The target was the cell wall assembly/cell proliferation coordinating protein KNR4 from Pseudanabaena.

Target sequence: MKSKKMIMNSLKKIEYILEKILKLDRDPRRQSELIAGLPKQEIIDTFANHKLLPPDLLIQIYEKYNGILWLNPFFSFLSLESAFELYNAYRDIKKDCNDFAWESTWFPIFDQNADIQICINLENLSLITVDLECDSTEVIANHYEDYLDALVEVFEMGSYILQPYDSIELDELVWDELREKYKI

Starting minibinder: MSDEEIEKEIKRFLRRLRVLLVMLRRAVKRSDDDDDDDDDDDEILPLFSRFAYIMAKLLAYMVLHGDDDPDVDDAIRRYRDEAFSLYFYWRRRR

Folding the sequences together gives this model.
Amino acid sequence: MKSKKMIMNSLKKIEYILEKILKLDRDPRRQSELIAGLPKQEIIDTFANHKLLPPDLLIQIYEKYNGILWLNPFFSFLSLESAFELYNAYRDIKKDCNDFAWESTWFPIFDQNADIQICINLENLSLITVDLECDSTEVIANHYEDYLDALVEVFEMGSYILQPYDSIELDELVWDELREKYKI
Amino acid sequence: MSDEEIEKEIKRFLRRLRVLLVMLRRAVKRSDDDDDDDDDDDEILPLFSRFAYIMAKLLAYMVLHGDDDPDVDDAIRRYRDEAFSLYFYWRRRR
Repeated sequence: MKSKKMIMNSLKKIEYILEKILKLDRDPRRQSELIAGLPKQEIIDTFANHKLLPPDLLIQIYEKYNGILWLNPFFSFLSLESAFELYNAYRDIKKDCNDFAWESTWFPIFDQNADIQICINLENLSLITVDLECDSTEVIANHYEDYLDALVEVFEMGSYILQPYDSIELDELVWDELREKYKI
Repeated sequence: MSDEEIEKEIKRFLRRLRVLLVMLRRAVKRSDDDDDDDDDDDEILPLFSRFAYIMAKLLAYMVLHGDDDPDVDDAIRRYRDEAFSLYFYWRRRR
């Protein structure tokens, strides 16, 4: 019961952030496109075919949105099909390049221009960036809820800077304080 | 530069190109399924440009530092051919 309520609250936080981003005065050609969700059983079956268990968070999100296109400037939320195509590519790269730092529990859910992906660790729900340009990985939150809470507060405070090409950047001083507050 | 460092850099270029191809193929397929194609240039064209840039850097790097490696040559050819096919297909719809 409590975990299901938290997951509904997590989806509401994501939708709050989406609403704030969509209200920014942006190029109408870059407006986000929300893709219809998938049946719950299809989501479970797709993960099972890859020998993975989807966390409740991903089931809830994919039931509502099977992708969010052009969620610039932060990321695009990958459709389940795209996410698994990328997961399979990562797995194949790991086989060929043992020094690739990706781990098989890291499921890619967001993409920034095919250079940086944000993965969720399916076992502990941490968030990890995989930066293909710098060939590096970084844990950016020990739990995704802490990162979401910090982002909600950024948008509640209006503590962001709209940059050229509809890029949104965080006020670094405020973000440093929020990182301490939420332990990210 | 050691042979080990050269091999690592070539593999890094190939990783970036492969992920770019995955994202390109999905973006092109999505534009094919949706008649609202006017905005695809903002997503798809930068991906092709980035692919071309990284491929050019890899090829220049191979000329300067690389050994003949049939597996690398084969990967370069496959990635280039796939990117060309995707580009040509996408251009026809415009």

Every structure and outcome here came from computational prediction, and none was measured.

## Mutant 1: Arg15Lys/Arg26Lys

Let's begin on the binder's first helix, with Arg15Lys/Arg26Lys. Arg15 lay against the target's Ile93 and Phe100 and paired with Asp135, while Arg26 touched target Ser82 and formed salt bridges with Glu81 and Glu85.

With these mutations, the binder's predicted hold loosened, so the starting design remained the parent sequence. Lys15 kept its contacts, but Lys26 touched only Ser82. That hinted at position 26, although a double mutant couldn't settle it.

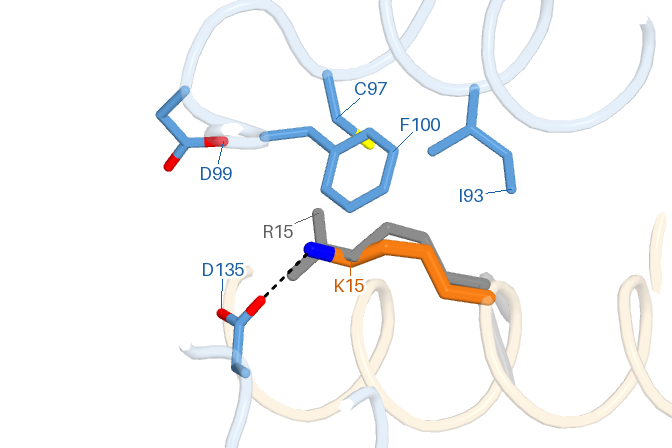
Arg15Lys, old side chain gray and new orange, with target residues including Ile93, Phe100 and Asp135 in blue. Dashes in these pictures mark polar contacts in a single prediction; some don't hold up in repeat predictions, and the text doesn't count them.

## Mutant 2: Asp39Thr

On the second helix, Asp39 only grazed the target's Pro28, Arg29 and Trp70. The Asp39Thr change was roughly neutral for predicted binding and wasn't kept. Thr39 brushed target Glu33, and binder Arg30 left target Leu69. Position 39 probably contributed little.

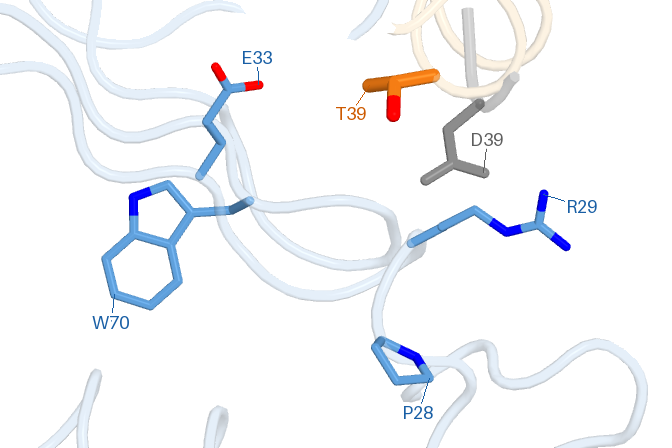
Asp39Thr near target Pro28, Arg29, Glu33 and Trp70.

## Mutant 3: Arg25Asp/Arg50Met

Arg25 paired with target Glu85, while Arg50 paired with target Asp115 and hydrogen-bonded to the Asn113 backbone. Modeling suggested that, upon Arg25Asp/Arg50Met, the binder lost affinity. It could no longer be placed reliably. Charge repulsion at 25 or lost polar contacts at 50 could have been responsible.

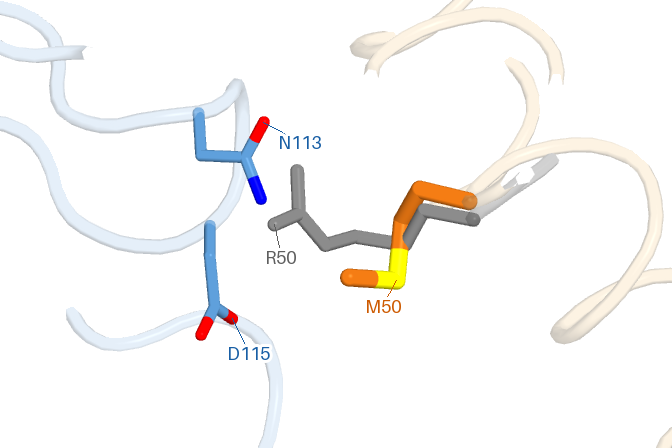
Arg50Met beside target Asn113 and Asp115.

## Mutant 4: Asp33Arg/Asp34Arg

Now consider reversing charges. Asp33 had no consistent partner, and Asp34 sat near the target's Glu33. Of the parent sequence and the Asp33Arg/Asp34Arg mutant, the better predicted binder was the mutant, which became the new parent sequence.

Arg33 still lacked a partner, but Arg34 formed a salt bridge with Glu33. Turning repulsion into attraction was the likely benefit, though neither mutation was tried alone.

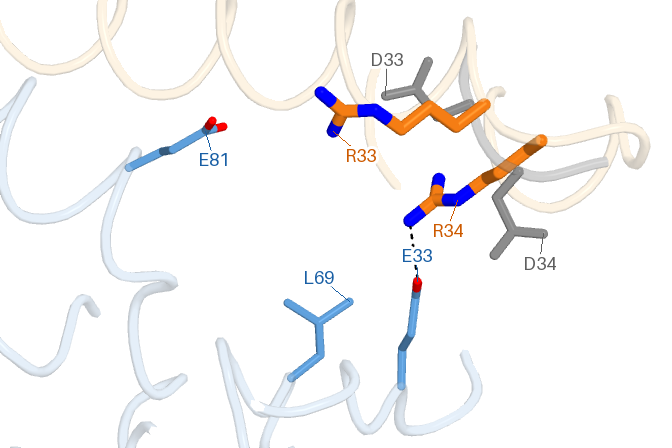
Asp33Arg/Asp34Arg with target Glu33, Leu69 and Glu81.

## Mutant 5: Arg12Leu/Arg25Leu

Arg12 rested on target Asp135, and Arg25 paired with target Glu85. Once Arg12Leu/Arg25Leu was in the sequence, computed affinity was lower.

Leu12 still touched Asp135, but Leu25 hardly reached Glu85. Binder Arg26 lost a hydrogen bond to target Ser82, although Arg15 gained a salt bridge to target Asp99. Hydrophobic side chains presumably suited these acidic partners less well.

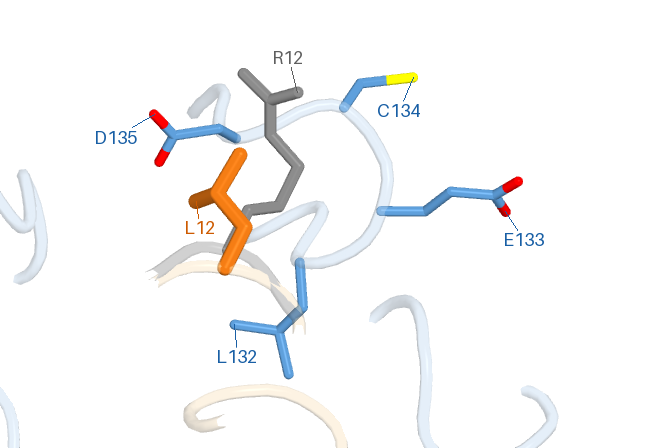
Arg12Leu near target Glu133, Cys134 and Asp135.

## Mutant 6: Arg18Lys/Arg26Lys

Arg18 touched target Ile93 and paired with Asp92 and Asp96, while Arg26 engaged target Glu81, Ser82 and Glu85. With Arg18Lys/Arg26Lys, the modeled hold on the target loosened.

Lys18 touched target Ala89 and Ile93 but made no salt bridges, and Lys26 kept its bridges but not the Ser82 hydrogen bond. Either loss might have mattered.

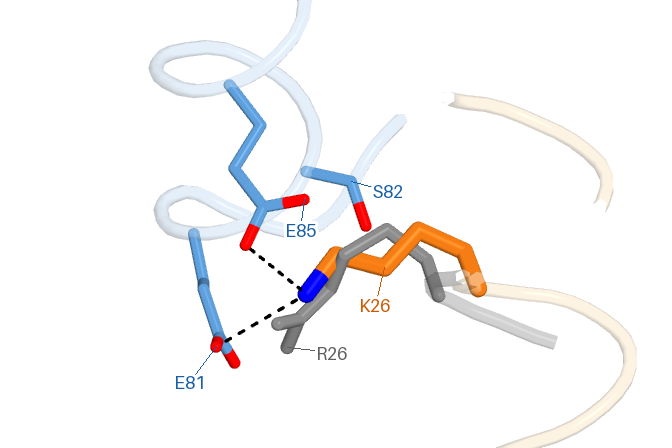
Arg26Lys with target Glu81, Ser82 and Glu85.

## Mutant 7: Arg16Met

Arg16 lay across the target's Leu132 and Glu133 and formed a salt bridge with Asp115. The Arg16Met change hurt predicted binding. Methionine preserved that packing without the bridge, and binder Met23 lost contact with target Leu86. So the charge itself seemed to count.

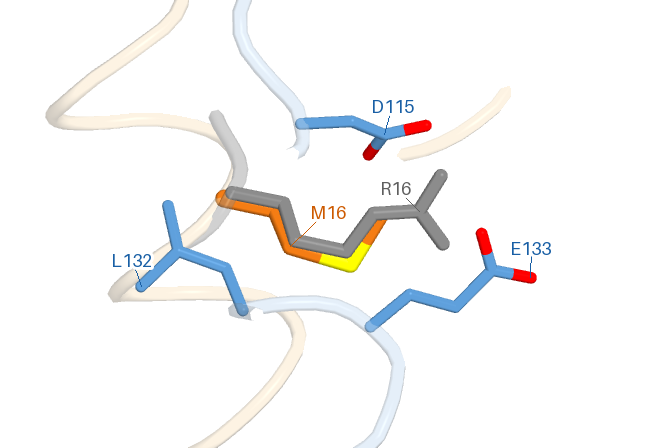
Arg16Met beside target Asp115, Leu132 and Glu133.

## Mutant 8: Arg26Lys/Arg50Met

Recall that Arg26 held target Glu81, Ser82 and Glu85, and Arg50 held target Asn113 and Asp115. Modeling suggested that, upon Arg26Lys/Arg50Met, the binder lost a great deal of affinity. No trustworthy arrangement of the complex emerged, perhaps because polar contacts on both helices were disturbed together.

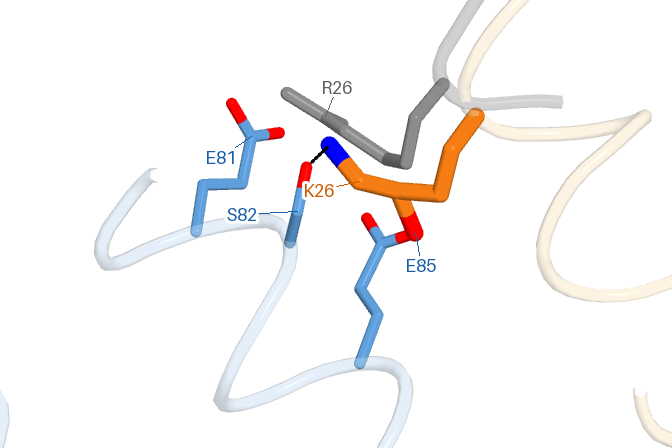
Arg26Lys near target Glu81, Ser82 and Glu85.

## Mutant 9: Val19Glu

Val19 nestled among the target's Leu86, Ala114 and Leu132. Between the parent sequence and the Val19Glu mutant, the better predicted binder was the parent, by far. The mutant's placement was uncertain, but burying a charge among these hydrophobic residues was probably costly.

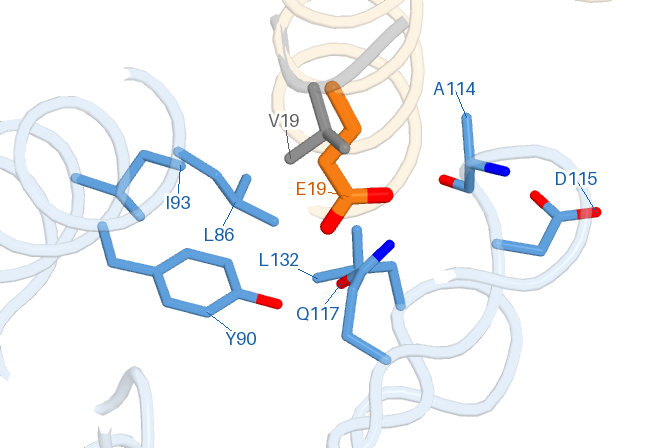
Val19Glu, laid onto the parent's pose, among target Leu86, Tyr90, Ala114 and Leu132.

## Mutant 10: Val19Ser

What about serine in place of that same valine? Once Val19Ser was in the sequence, expected affinity was far lower, again without a dependable pose. Serine is uncharged, small and polar, so this patch apparently needed valine's hydrophobic bulk.

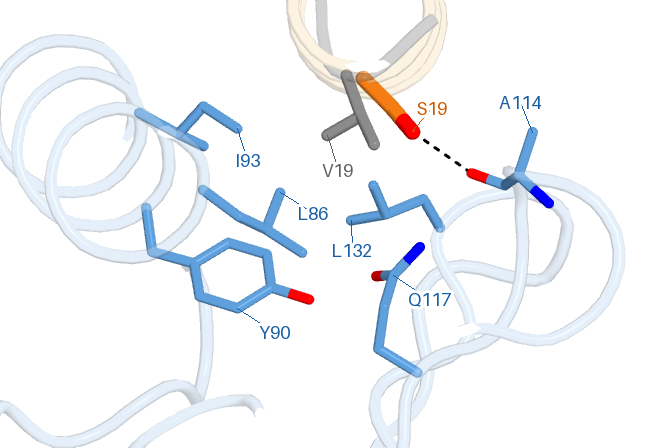
Val19Ser among target Leu86, Tyr90, Ala114 and Leu132.

## Mutant 11: Leu20His

Next door, Leu20 leaned on target Ala114. With Leu20His, the predicted hold tightened, and the mutation joined the parent sequence.

His20 kept that contact and added a hydrogen bond to the backbone of target Asn113, something leucine's side chain cannot do. This plausibly outweighed the loss of binder Arg50's salt bridge to target Asp115.

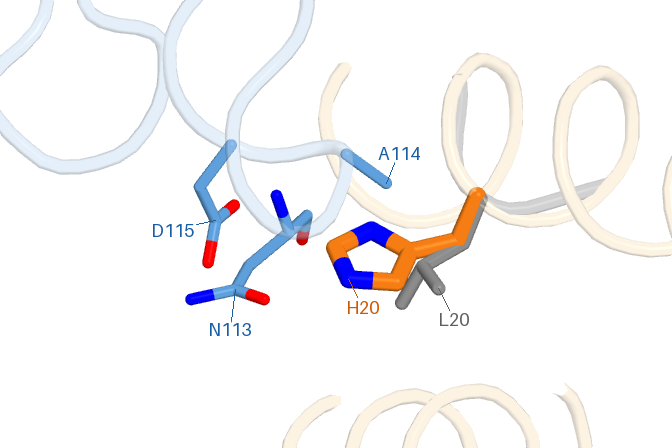
Leu20His beside target Asn113, Ala114 and Asp115.

## Mutant 12: Arg15Lys

Arg15 still contacted target Ile93, Phe100 and Asp135. On its own, the Arg15Lys change helped predicted binding and was carried forward.

Lys15 made the same contacts, so they didn't explain the gain. Elsewhere, binder Arg12 traded a salt bridge with Asp135 for a hydrogen bond to the target's Glu133 backbone, Arg18 reached target Ala89, and Arg50 lost its hydrogen bond to target Asn113.

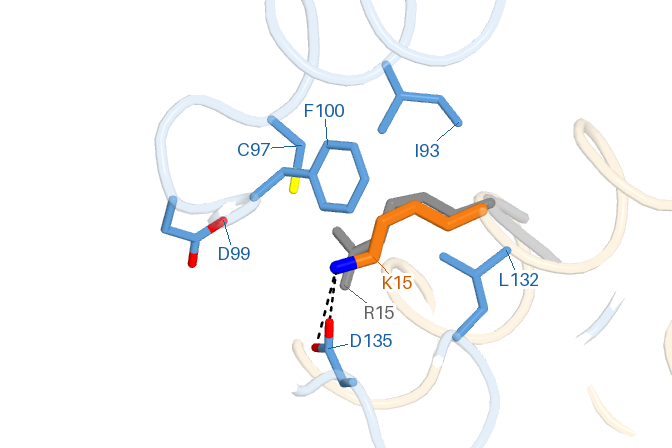
Arg15Lys with target Ile93, Phe100 and Asp135.

## Mutant 13: Arg16Val/Val22Ile

Arg16 engaged target Asp115, Leu132 and Glu133, and Val22 sat against target Glu85 and Leu86. Modeling suggested that, upon Arg16Val/Val22Ile, affinity fell sharply.

Val16 retained only Leu132, and Ile22 only Glu85. Binder His20 and Arg50 picked up Asp115, while Lys15 lost its salt bridge. Removing the long, charged arginine was a plausible cause, but the isoleucine's share was unknown.

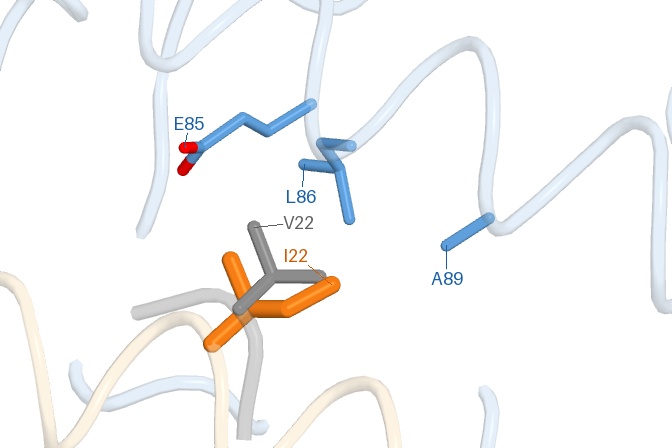
Val22Ile near target Glu85, Leu86 and Ala89.

## Mutant 14: Arg16Ala

Here only Arg16, the partner of target Asp115, Leu132 and Glu133, was replaced. Of the parent sequence and the Arg16Ala mutant, the parent was much the better predicted binder.

Ala16 scarcely reached Leu132 and Glu133, and binder Arg50 took over Asp115. Compare methionine, which kept the packing and cost less: both reach and charge appeared to matter.

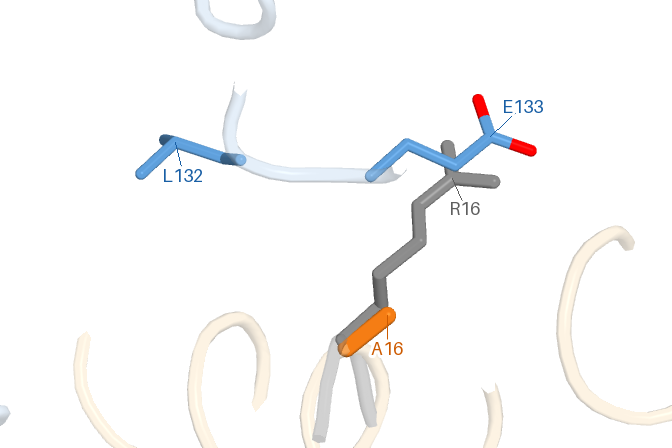
Arg16Ala near target Leu132 and Glu133, with the old binder laid onto the new pose.

## Mutant 15: Arg18Lys

By now Arg18 touched target Ala89 and Ile93 and paired with Asp92. Once Arg18Lys was in the sequence, computed affinity was essentially unchanged, and the parent sequence stayed. Lysine preserved those contacts, suggesting that either positive side chain could serve.

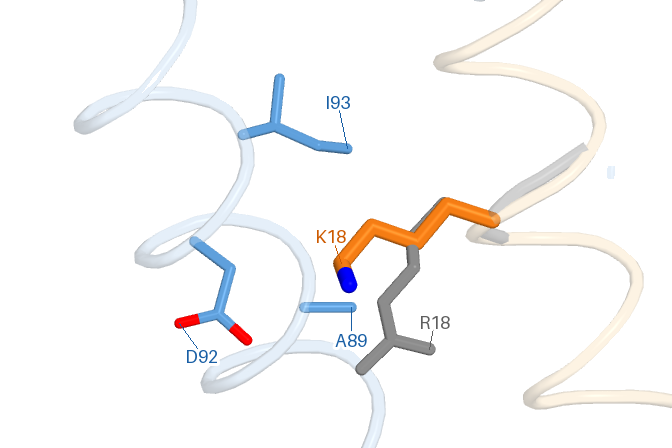
Arg18Lys beside target Ala89, Asp92 and Ile93.

## Mutant 16: Arg18Lys/Asp39Glu

Arg18 had those same partners, and Asp39 just skimmed target Arg29. With Arg18Lys/Asp39Glu, the predicted hold was about the same, and neither mutation was kept. Lys18 again paired with target Asp92. Glu39 approached the like-charged target Glu33, apparently at little cost.

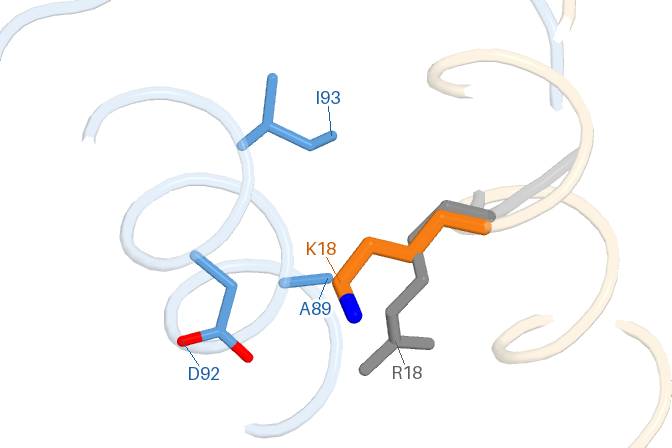
Arg18Lys with target Ala89, Asp92 and Ile93.

## Mutant 17: Arg26Lys

Arg26 bridged target Glu81 and Glu85 and hydrogen-bonded to Ser82. Made alone, the Arg26Lys change hurt predicted binding. Lysine kept the salt bridges but lost the hydrogen bond. Arginine's broad guanidinium group probably served this cluster better, consistent with every mutant that carried Lys26.

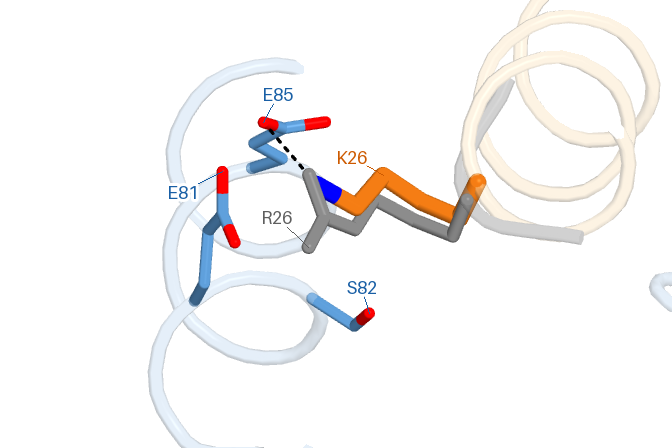
Arg26Lys beside target Glu81, Ser82 and Glu85.

## What the predictions favored

The best design was mutant 12, carrying Arg15Lys/Leu20His/Asp33Arg/Asp34Arg, and it was predicted to bind far better than the starting design.

Final sequence: MSDEEIEKEIKRFLKRLRVHLVMLRRAVKRSDRRDDDDDDDDEILPLFSRFAYIMAKLLAYMVLHGDDDPDVDDAIRRYRDEAFSLYFYWRRRR

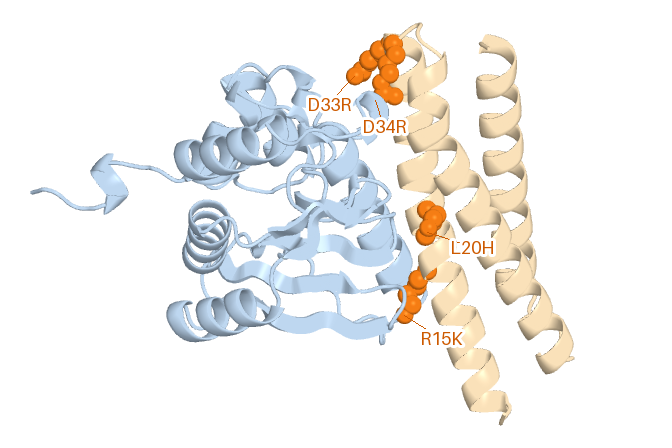
The final complex, target pale blue and binder pale orange, with side chains that differ from the start as orange spheres.

So what did this target want? The predictions favored an interface carried by the first helix, with a hydrophobic center and positive flanks. Binder Val19 met target Leu86, Tyr90 and Leu132, with the binder's Val22 and Met23 packed alongside. At position 20, they preferred histidine, which could both pack and hydrogen-bond to the target's backbone.

Around that center, they favored arginine at 16 for target Asp115, and at 26 for target Glu81, Ser82 and Glu85. Lysine was preferred at 15, and either served at 18. Positive charge at 34, facing target Glu33, and arginines at 12, 25 and 50 also looked useful, but that evidence came only from double mutants. Position 39 seemed indifferent.

Above all, the predictions argued against a polar or charged residue at 19, a short or uncharged one at 16, and the assumption that lysine can always stand in for arginine.